The target is a DUF3349 domain-containing protein from Micromonospora.

Target sequence: MLPSHLIRELETLRRAYPDGVPGEDYLPLLVVLWPDFSDRNLAAVVAELTQGHPVDVNHDATAAVAGRRRPPASDVERVRERLASAGYVVDDGETHE

Starting minibinder sequence: MSMEEYVLEKIIEAGKNGDDADFMFYLWYYLREYGNEEKLLKVLEEEGIDMDLVKAVIALYYIYSRYFLEEEEEENQ

The predicted pose of the binder on its target:
Amino acid sequence: MLPSHLIRELETLRRAYPDGVPGEDYLPLLVVLWPDFSDRNLAAVVAELTQGHPVDVNHDATAAVAGRRRPPASDVERVRERLASAGYVVDDGETHE
Amino acid sequence: MSMEEYVLEKIIEAGKNGDDADFMFYLWYYLREYGNEEKLLKVLEEEGIDMDLVKAVIALYYIYSRYFLEEEEEENQ
């Protein structure tokens, strides 16, 4: 089940990756998204995007952010720019009423 | 297959492969998300996983959760 506020984020991610997430972008994508979501929400939205399982996304994100599988900063920046170009906006909407 | 059962399968796979890092990750995930320790122990014993290892990893989880999860209101940096 995907919470309603994640539907807009998923749509933005699908705009950025209409043909799916390339293998080289997967871990950088998790790094870019990590600060913007709880671990559960990140796992849910990316699992939906990639047709994967949330637990595996959580595993991969932890390894990419804090572990031995940290991707190159240049890949992270390339993916950040791709998301920005698709309209991805970092906004803490939960706290702004 | 339910997500809980999928996670159990990941624990079993890691345990049989000797992948201790993945074993601990998925086992801790299972306890955090489902909390069903009784089912976890039963399933892992039935699958032939080293139950001394399982109990050690569970003990580490409770030590970890006591020190780290009690402080979680301040995860913002």
């Amino acid at each position: 089940m995907l919470p309603s506020h994640l539907i807009r984020e998923l749509e933005t991610l699908r705009r950025a990756y209409p043909d799916g997430v390339p293998g080289e972008d997967y871990l950088p994508l998790l790094v870019v998204l990590w600060p913007d979501f709880s671990d559960r929400n990140l796992a849910a939205v990316v699992a939906e995007l990639t047709q994967g399982h949330p637990v595996d996304v959580n595993h991969d994100a932890t390894a990419a952010v804090a572990g031995r599988r940290r991707p190159p900063a240049s890949d992270v920046e390339r993916v950040r720019e791709r998301l920005a170009s698709a309209g991805y906006v970092v906004d803490d909407g939960e706290t702004h009423e | 297959m339910s997500m809980e059962e999928y996670v159990l399968e990941k624990i079993i796979e890691a345990g049989k492969n000797g992948d201790d890092a993945d074993f601990m990750f998925y086992l801790w995930y299972y306890l955090r998300e489902y909390g069903n320790e009784e089912k976890l122990l039963k399933v892992l014993e039935e699958e032939g996983i080293d139950m001394d290892l399982v109990k050690a990893v569970i003990a580490l989880y409770y030590i970890y959760s006591r020190y780290f999860l009690e402080e979680e209101e301040e995860e913002n940096q």

All structures and binding effects here are computed rather than measured, so they could be mistaken.

How does F25→Q rate as a change to the starting binder, our first reference?

Result: Harmful to binding, the prediction says. F25, on the binder's second helix, rests against target N58 and H59, and with glutamine the model finds no reliable bound arrangement. A flexible polar amide probably cannot replace the ring's broad, flat surface.

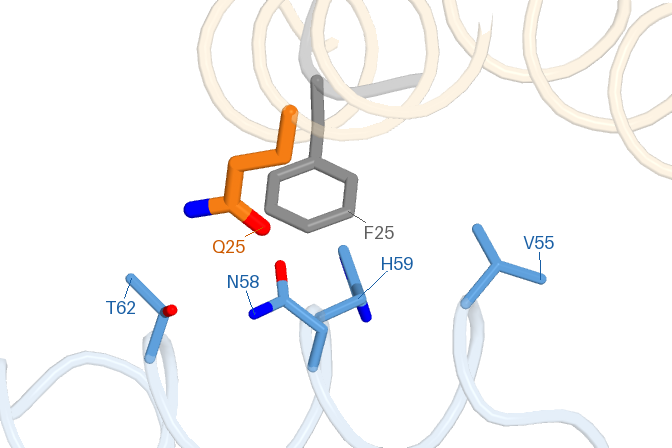
Binder F25→Q near target V55, N58, H59 and T62, with the old side chain gray, the new one orange and target residues blue. These views use one predicted model apiece and draw its polar contacts as dashes; the description keeps to bonds found in a majority of the models.

Would dropping F25→R from the panel mean missing a better binder?

Result: No, predicted binding declines sharply. The ring that meets target N58 and H59 is again gone, and the binder's placement is uncertain. Arginine is large, so size alone does not seem to satisfy this site.

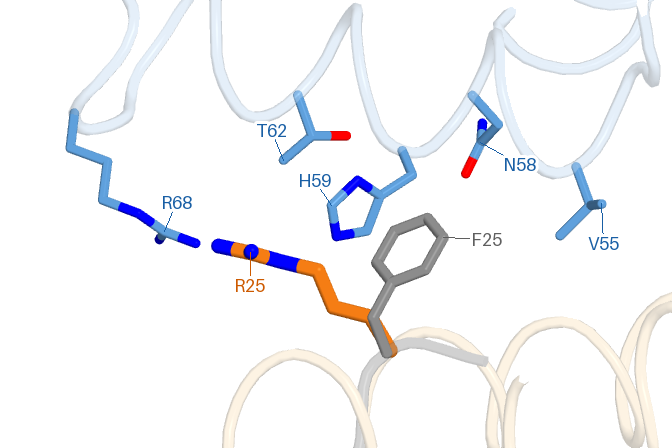
Binder F25→R with target V55, N58, H59, T62 and R68.

Would one expect the Y26→M design to bind less well than the reference?

Result: No, comparable binding is expected. On the second helix, binder Y26 lies against target V55 and H59 and hydrogen-bonds to D56. Methionine keeps the packing but loses the bond, and binder M3 loses touch with target H53. Packing may therefore be the main job of position 26. With no clear gain, the reference keeps tyrosine.

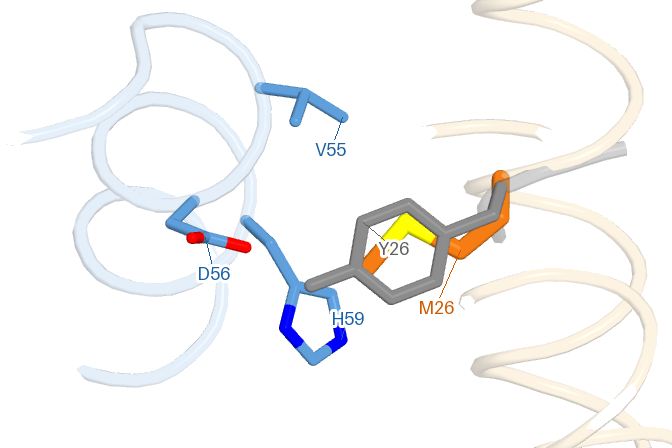
Binder Y26→M with target V55, D56 and H59.

Should we worry about what V7→I does to binding?

Result: Yes, binding is predicted to worsen. V7, on the binder's first helix, sits against target V55, while the isoleucine design has no dependable placement. Isoleucine adds just one carbon, which suggests there is little spare room here.

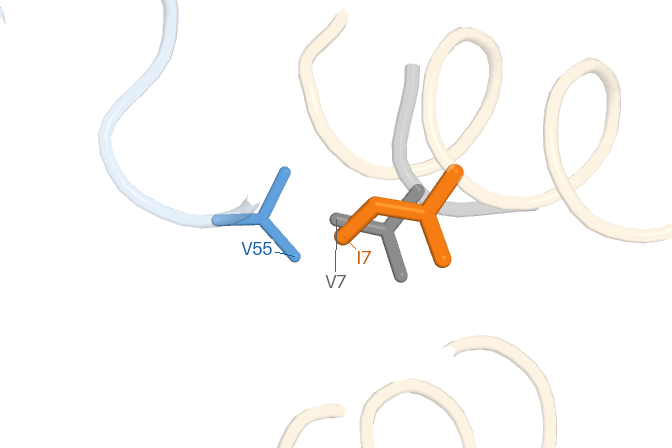
Binder V7→I beside target V55.

Is F25→S deleterious to binding of the target?

Result: Yes, it is predicted to be strongly deleterious. The modelled complex becomes uncertain, and serine is probably too small to cover target N58 and H59 as phenylalanine does. Together with glutamine and arginine, it points to a need for a large nonpolar face at binder position 25.

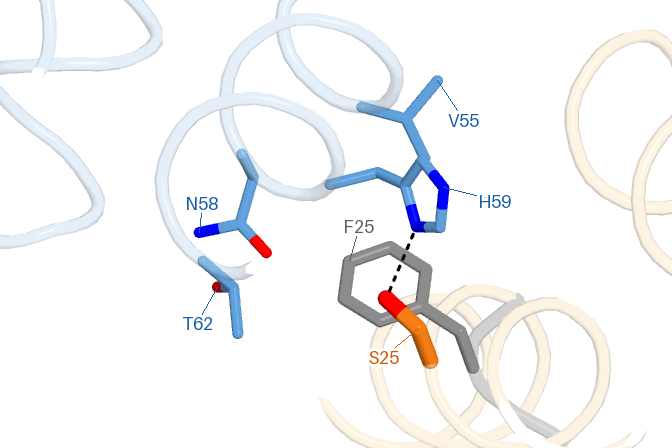
Binder F25→S with target V55, N58, H59 and T62.

How does Y29→M rate as a modification to the binder?

Result: Very harmful, by prediction. Binder Y29, a turn along the second helix from F25, leans on target V55 and N58. Methionine yields no trustworthy complex. Although it can stand in for tyrosine at position 26, here the ring, the hydroxyl or both appear to be needed.

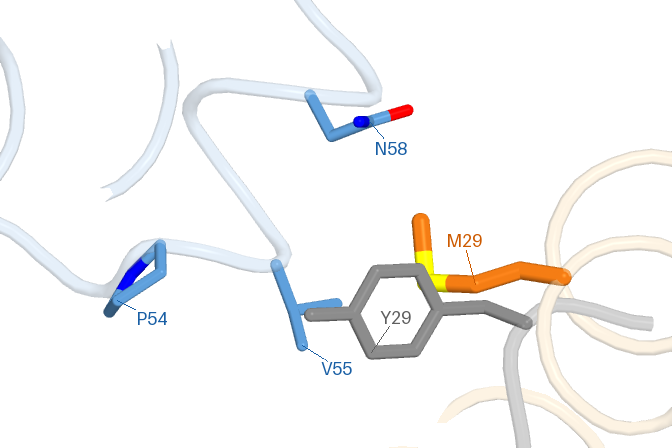
Binder Y29→M with target P54, V55 and N58.

If we set V7→L aside, do we miss a better binder?

Result: No, modelled binding declines. The valine that touches target V55 gives way to a longer, differently branched side chain, and the model cannot place the binder with confidence. Since leucine and isoleucine both fall short, added bulk is a likelier cause than branching.

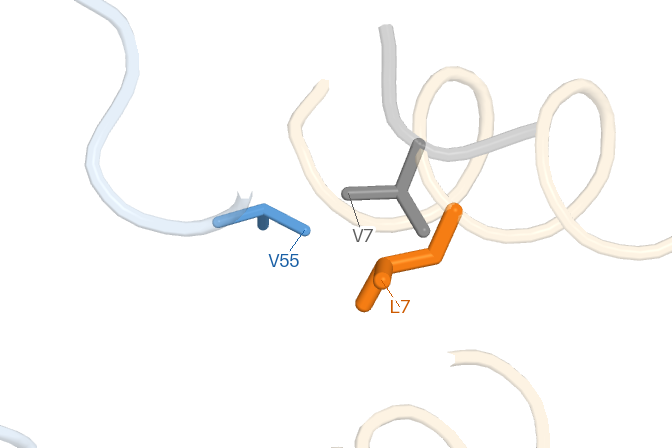
Binder V7→L beside target V55.

Would one expect Y6→E to bind the target less well than the reference?

Result: Yes, much weaker binding is predicted. Y6, on the binder's first helix, contacts target H53, V55 and D56 and hydrogen-bonds to D56. No reliable complex emerges with glutamate, which removes the ring and probably brings a repelling negative charge close to that aspartate.

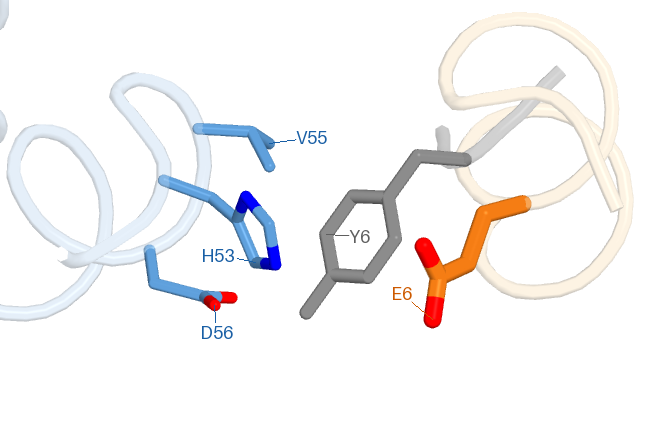
Binder Y6→E with target H53, V55 and D56.

Is A59→E any cause for concern?

Result: No, it seems to leave predicted binding alone. Binder position 59 lies on the fourth helix, where neither alanine nor glutamate makes lasting contact with the target. That probably explains why the new charge is tolerated. The substitution is not carried forward.

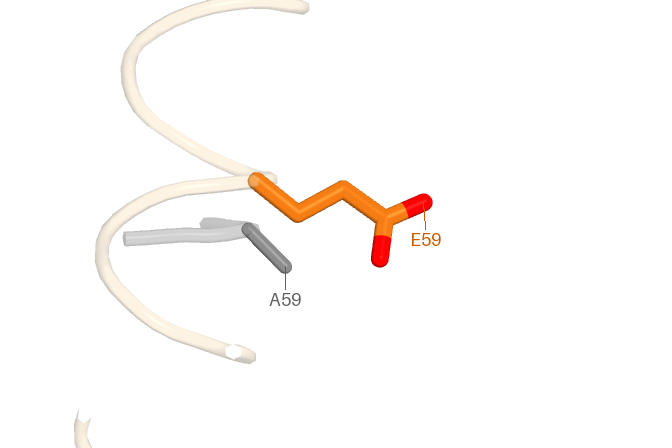
Binder A59→E, with no target residue near enough to be drawn.

Is Y6→F detrimental to binding?

Result: Yes, severely so in the prediction. Phenylalanine retains the ring that meets target H53, V55 and D56 but lacks the hydroxyl, and the binding arrangement becomes uncertain. So small a change suggests that the hydrogen bond to target D56 is an important anchor.

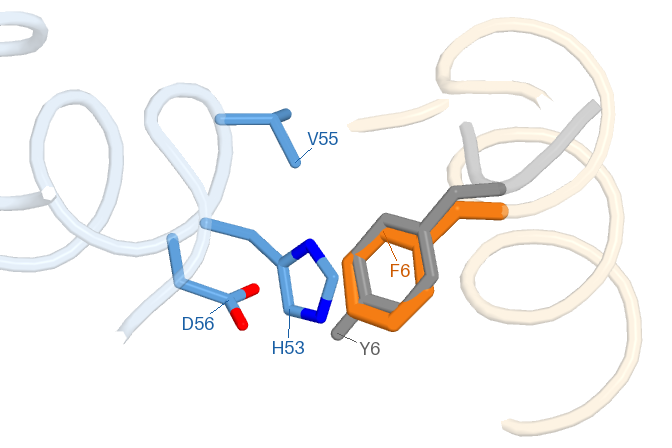
Binder Y6→F with target H53, V55 and D56.

How should we rate the effect of E33→G?

Result: Harmful, according to the model. Binder E33, on the second helix, forms a salt bridge with target R40, and the glycine design has no well-defined placement. Glycine removes the charge and also tends to loosen helices, so either effect could contribute.

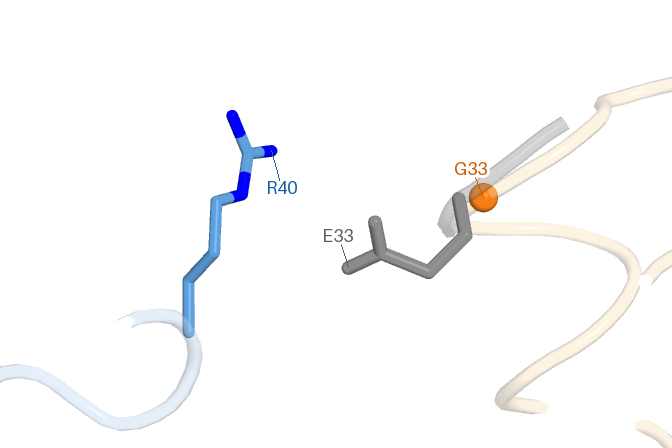
Binder E33→G beside target R40.

Would leaving V7→T out of the panel mean missing a better binder?

Result: Yes, keep it; it is predicted to bind better and becomes the reference. Where valine presses against target V55, threonine only grazes it, and binder M3 loses its contact with target H53. These contacts do not explain the gain. Threonine is about valine's size but more polar, which at least fits the idea that this position prefers a compact residue.

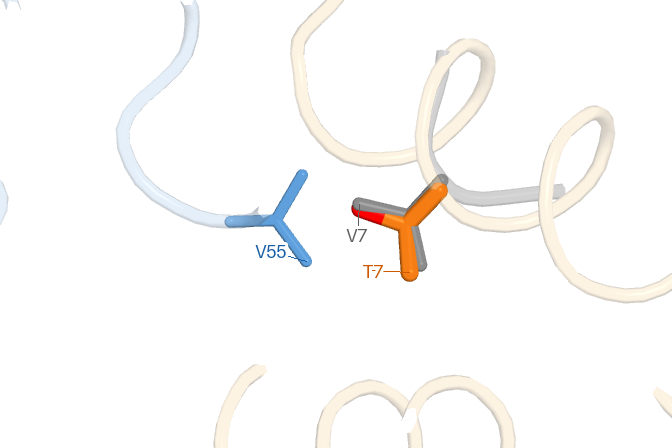
Binder V7→T beside target V55.

Would one expect Q77→N to bind less well than this new reference?

Result: No, similar binding is expected. Position 77 is in the loop at the binder's C-terminus, and neither amide engages the target steadily, so shortening it presumably changes little. The reference keeps Q77.

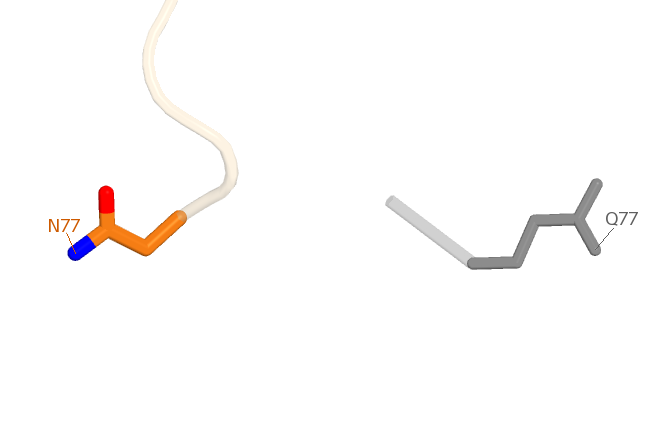
Binder Q77→N, with the old binder laid onto the new pose and no target residue close enough to be drawn.

Should we be concerned about Y6→H?

Result: Yes, binding is predicted to weaken. Histidine still touches target H53 and D56 and keeps the hydrogen bond to D56. It no longer reaches target V55, however, and binder Y29 loses contact with target N58. The retained bond may be why the setback is milder than with phenylalanine, while the smaller ring seems to cost packing.

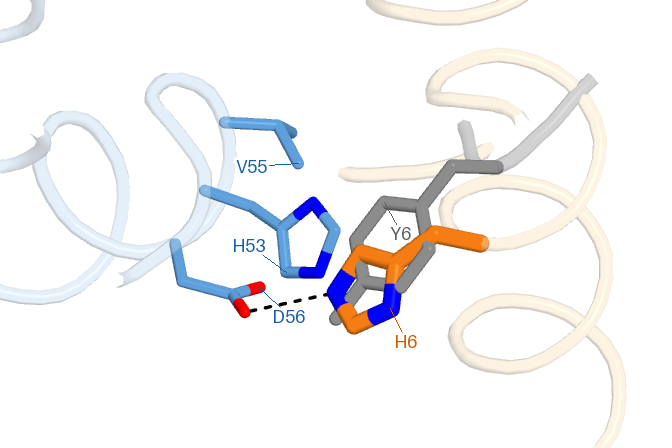
Binder Y6→H with target H53, V55 and D56.

Is Y29→F deleterious to binding?

Result: Yes, the computed loss is large. Binder Y29 lies against target V55 and N58, and without its hydroxyl the model settles on no convincing complex. Both phenylalanine and methionine lack that group, so it may supply a polar interaction, though the reference's packing contacts do not reveal one.

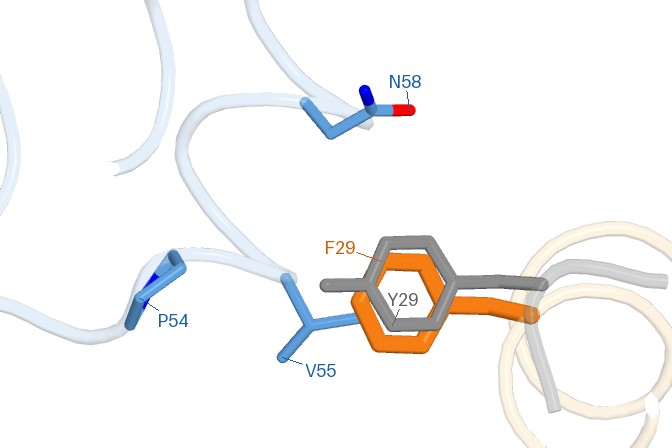
Binder Y29→F with target P54, V55 and N58.

How does K10→D rate as a change to the binder?

Result: Very harmful to predicted binding. In the reference, K10 on the binder's first helix forms a salt bridge with target D56. With aspartate the placement is unreliable, plausibly because reversing the charge turns attraction into repulsion.

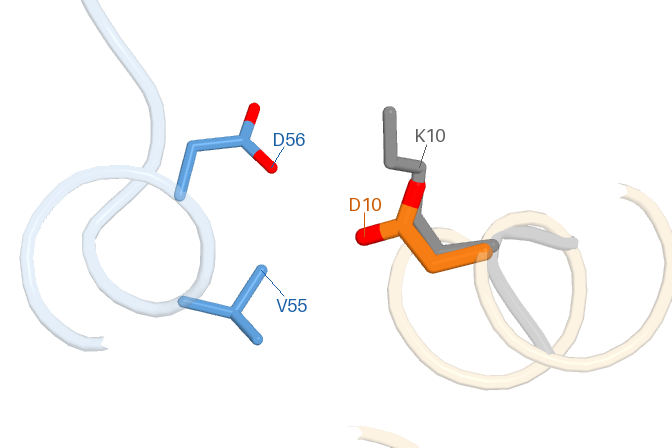
Binder K10→D, laid onto the earlier design's pose, with target V55 and D56.

Would we pass over a better binder by discarding Y6→T?

Result: No, predicted binding falls steeply, and no dependable complex is found. Threonine has a hydroxyl, but holds it close to the backbone. It probably can neither reach target D56 as tyrosine does nor cover target H53 and V55.

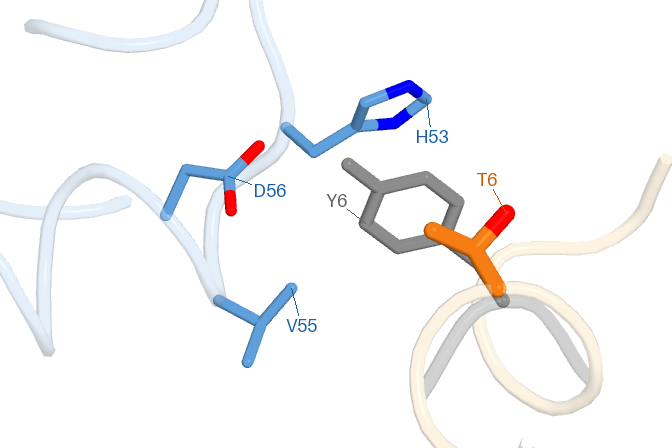
Binder Y6→T with target H53, V55 and D56.

Would one expect M3→H to bind the target less well than the reference?

Result: No, far better binding is predicted, and this design becomes the reference. Near the start of the binder's first helix, methionine touches only target P54. Histidine keeps that contact and also rests against target H53 and hydrogen-bonds to it. Elsewhere, binder T7 settles onto target V55 and binder Y29 gains contact with target P54, while binder Y26 loses its hydrogen bond to target D56. A ring that can both pack and hydrogen-bond seems well suited to H53, though the neighbouring adjustments may also help.

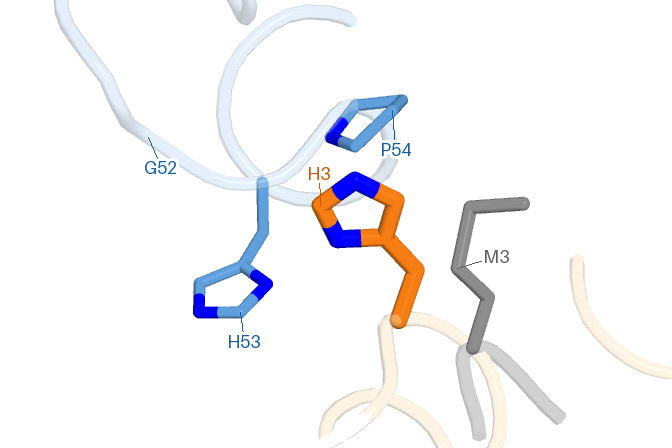
Binder M3→H with target G52, H53 and P54.

The best design overall carries V7→T and M3→H. It is predicted to bind far better than the start, and its interface is modelled with confidence.

Final sequence: MSHEEYTLEKIIEAGKNGDDADFMFYLWYYLREYGNEEKLLKVLEEEGIDMDLVKAVIALYYIYSRYFLEEEEEENQ

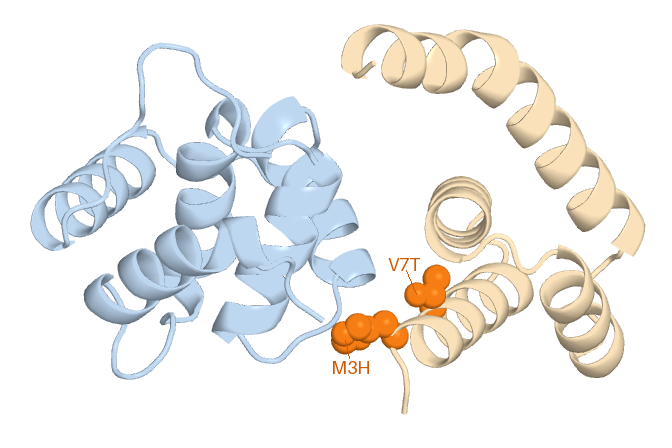
The whole final complex, with the target pale blue, the binder pale orange and the side chains that differ from the start as orange spheres.

The predictions favor a binder whose first two helices cover the target from loop residue H53 through the helical stretch P54 to H59. On the binder's first helix, they favor histidine at position 3 to pair with target H53, and tyrosine at 6, whose ring and hydroxyl both seem needed around target V55 and D56. Position 7 does best with a compact threonine beside target V55, and lysine at 10 fares far better than aspartate near target D56.

On the binder's second helix, they favor phenylalanine at 25 against target N58 and H59, and glutamate at 33 opposite target R40. Position 29 calls for tyrosine, which in the final model touches target P54, V55 and N58 and hydrogen-bonds to the V55 backbone, a possible reason its hydroxyl matters. Position 26 accepts tyrosine or methionine. Binder D22 hydrogen-bonds to target H59, and binder R32 forms a salt bridge with target D39 while lying near the like-charged R40, but neither position is tested.

The changes to avoid, by these predictions, are extra bulk at binder position 7, acidic residues at 6 or 10, polar replacements for the ring at 25, glycine at 33, and loss of the tyrosine hydroxyl at 6 or 29. The substitutions tried away from the interface, at binder positions 59 and 77, make little predicted difference.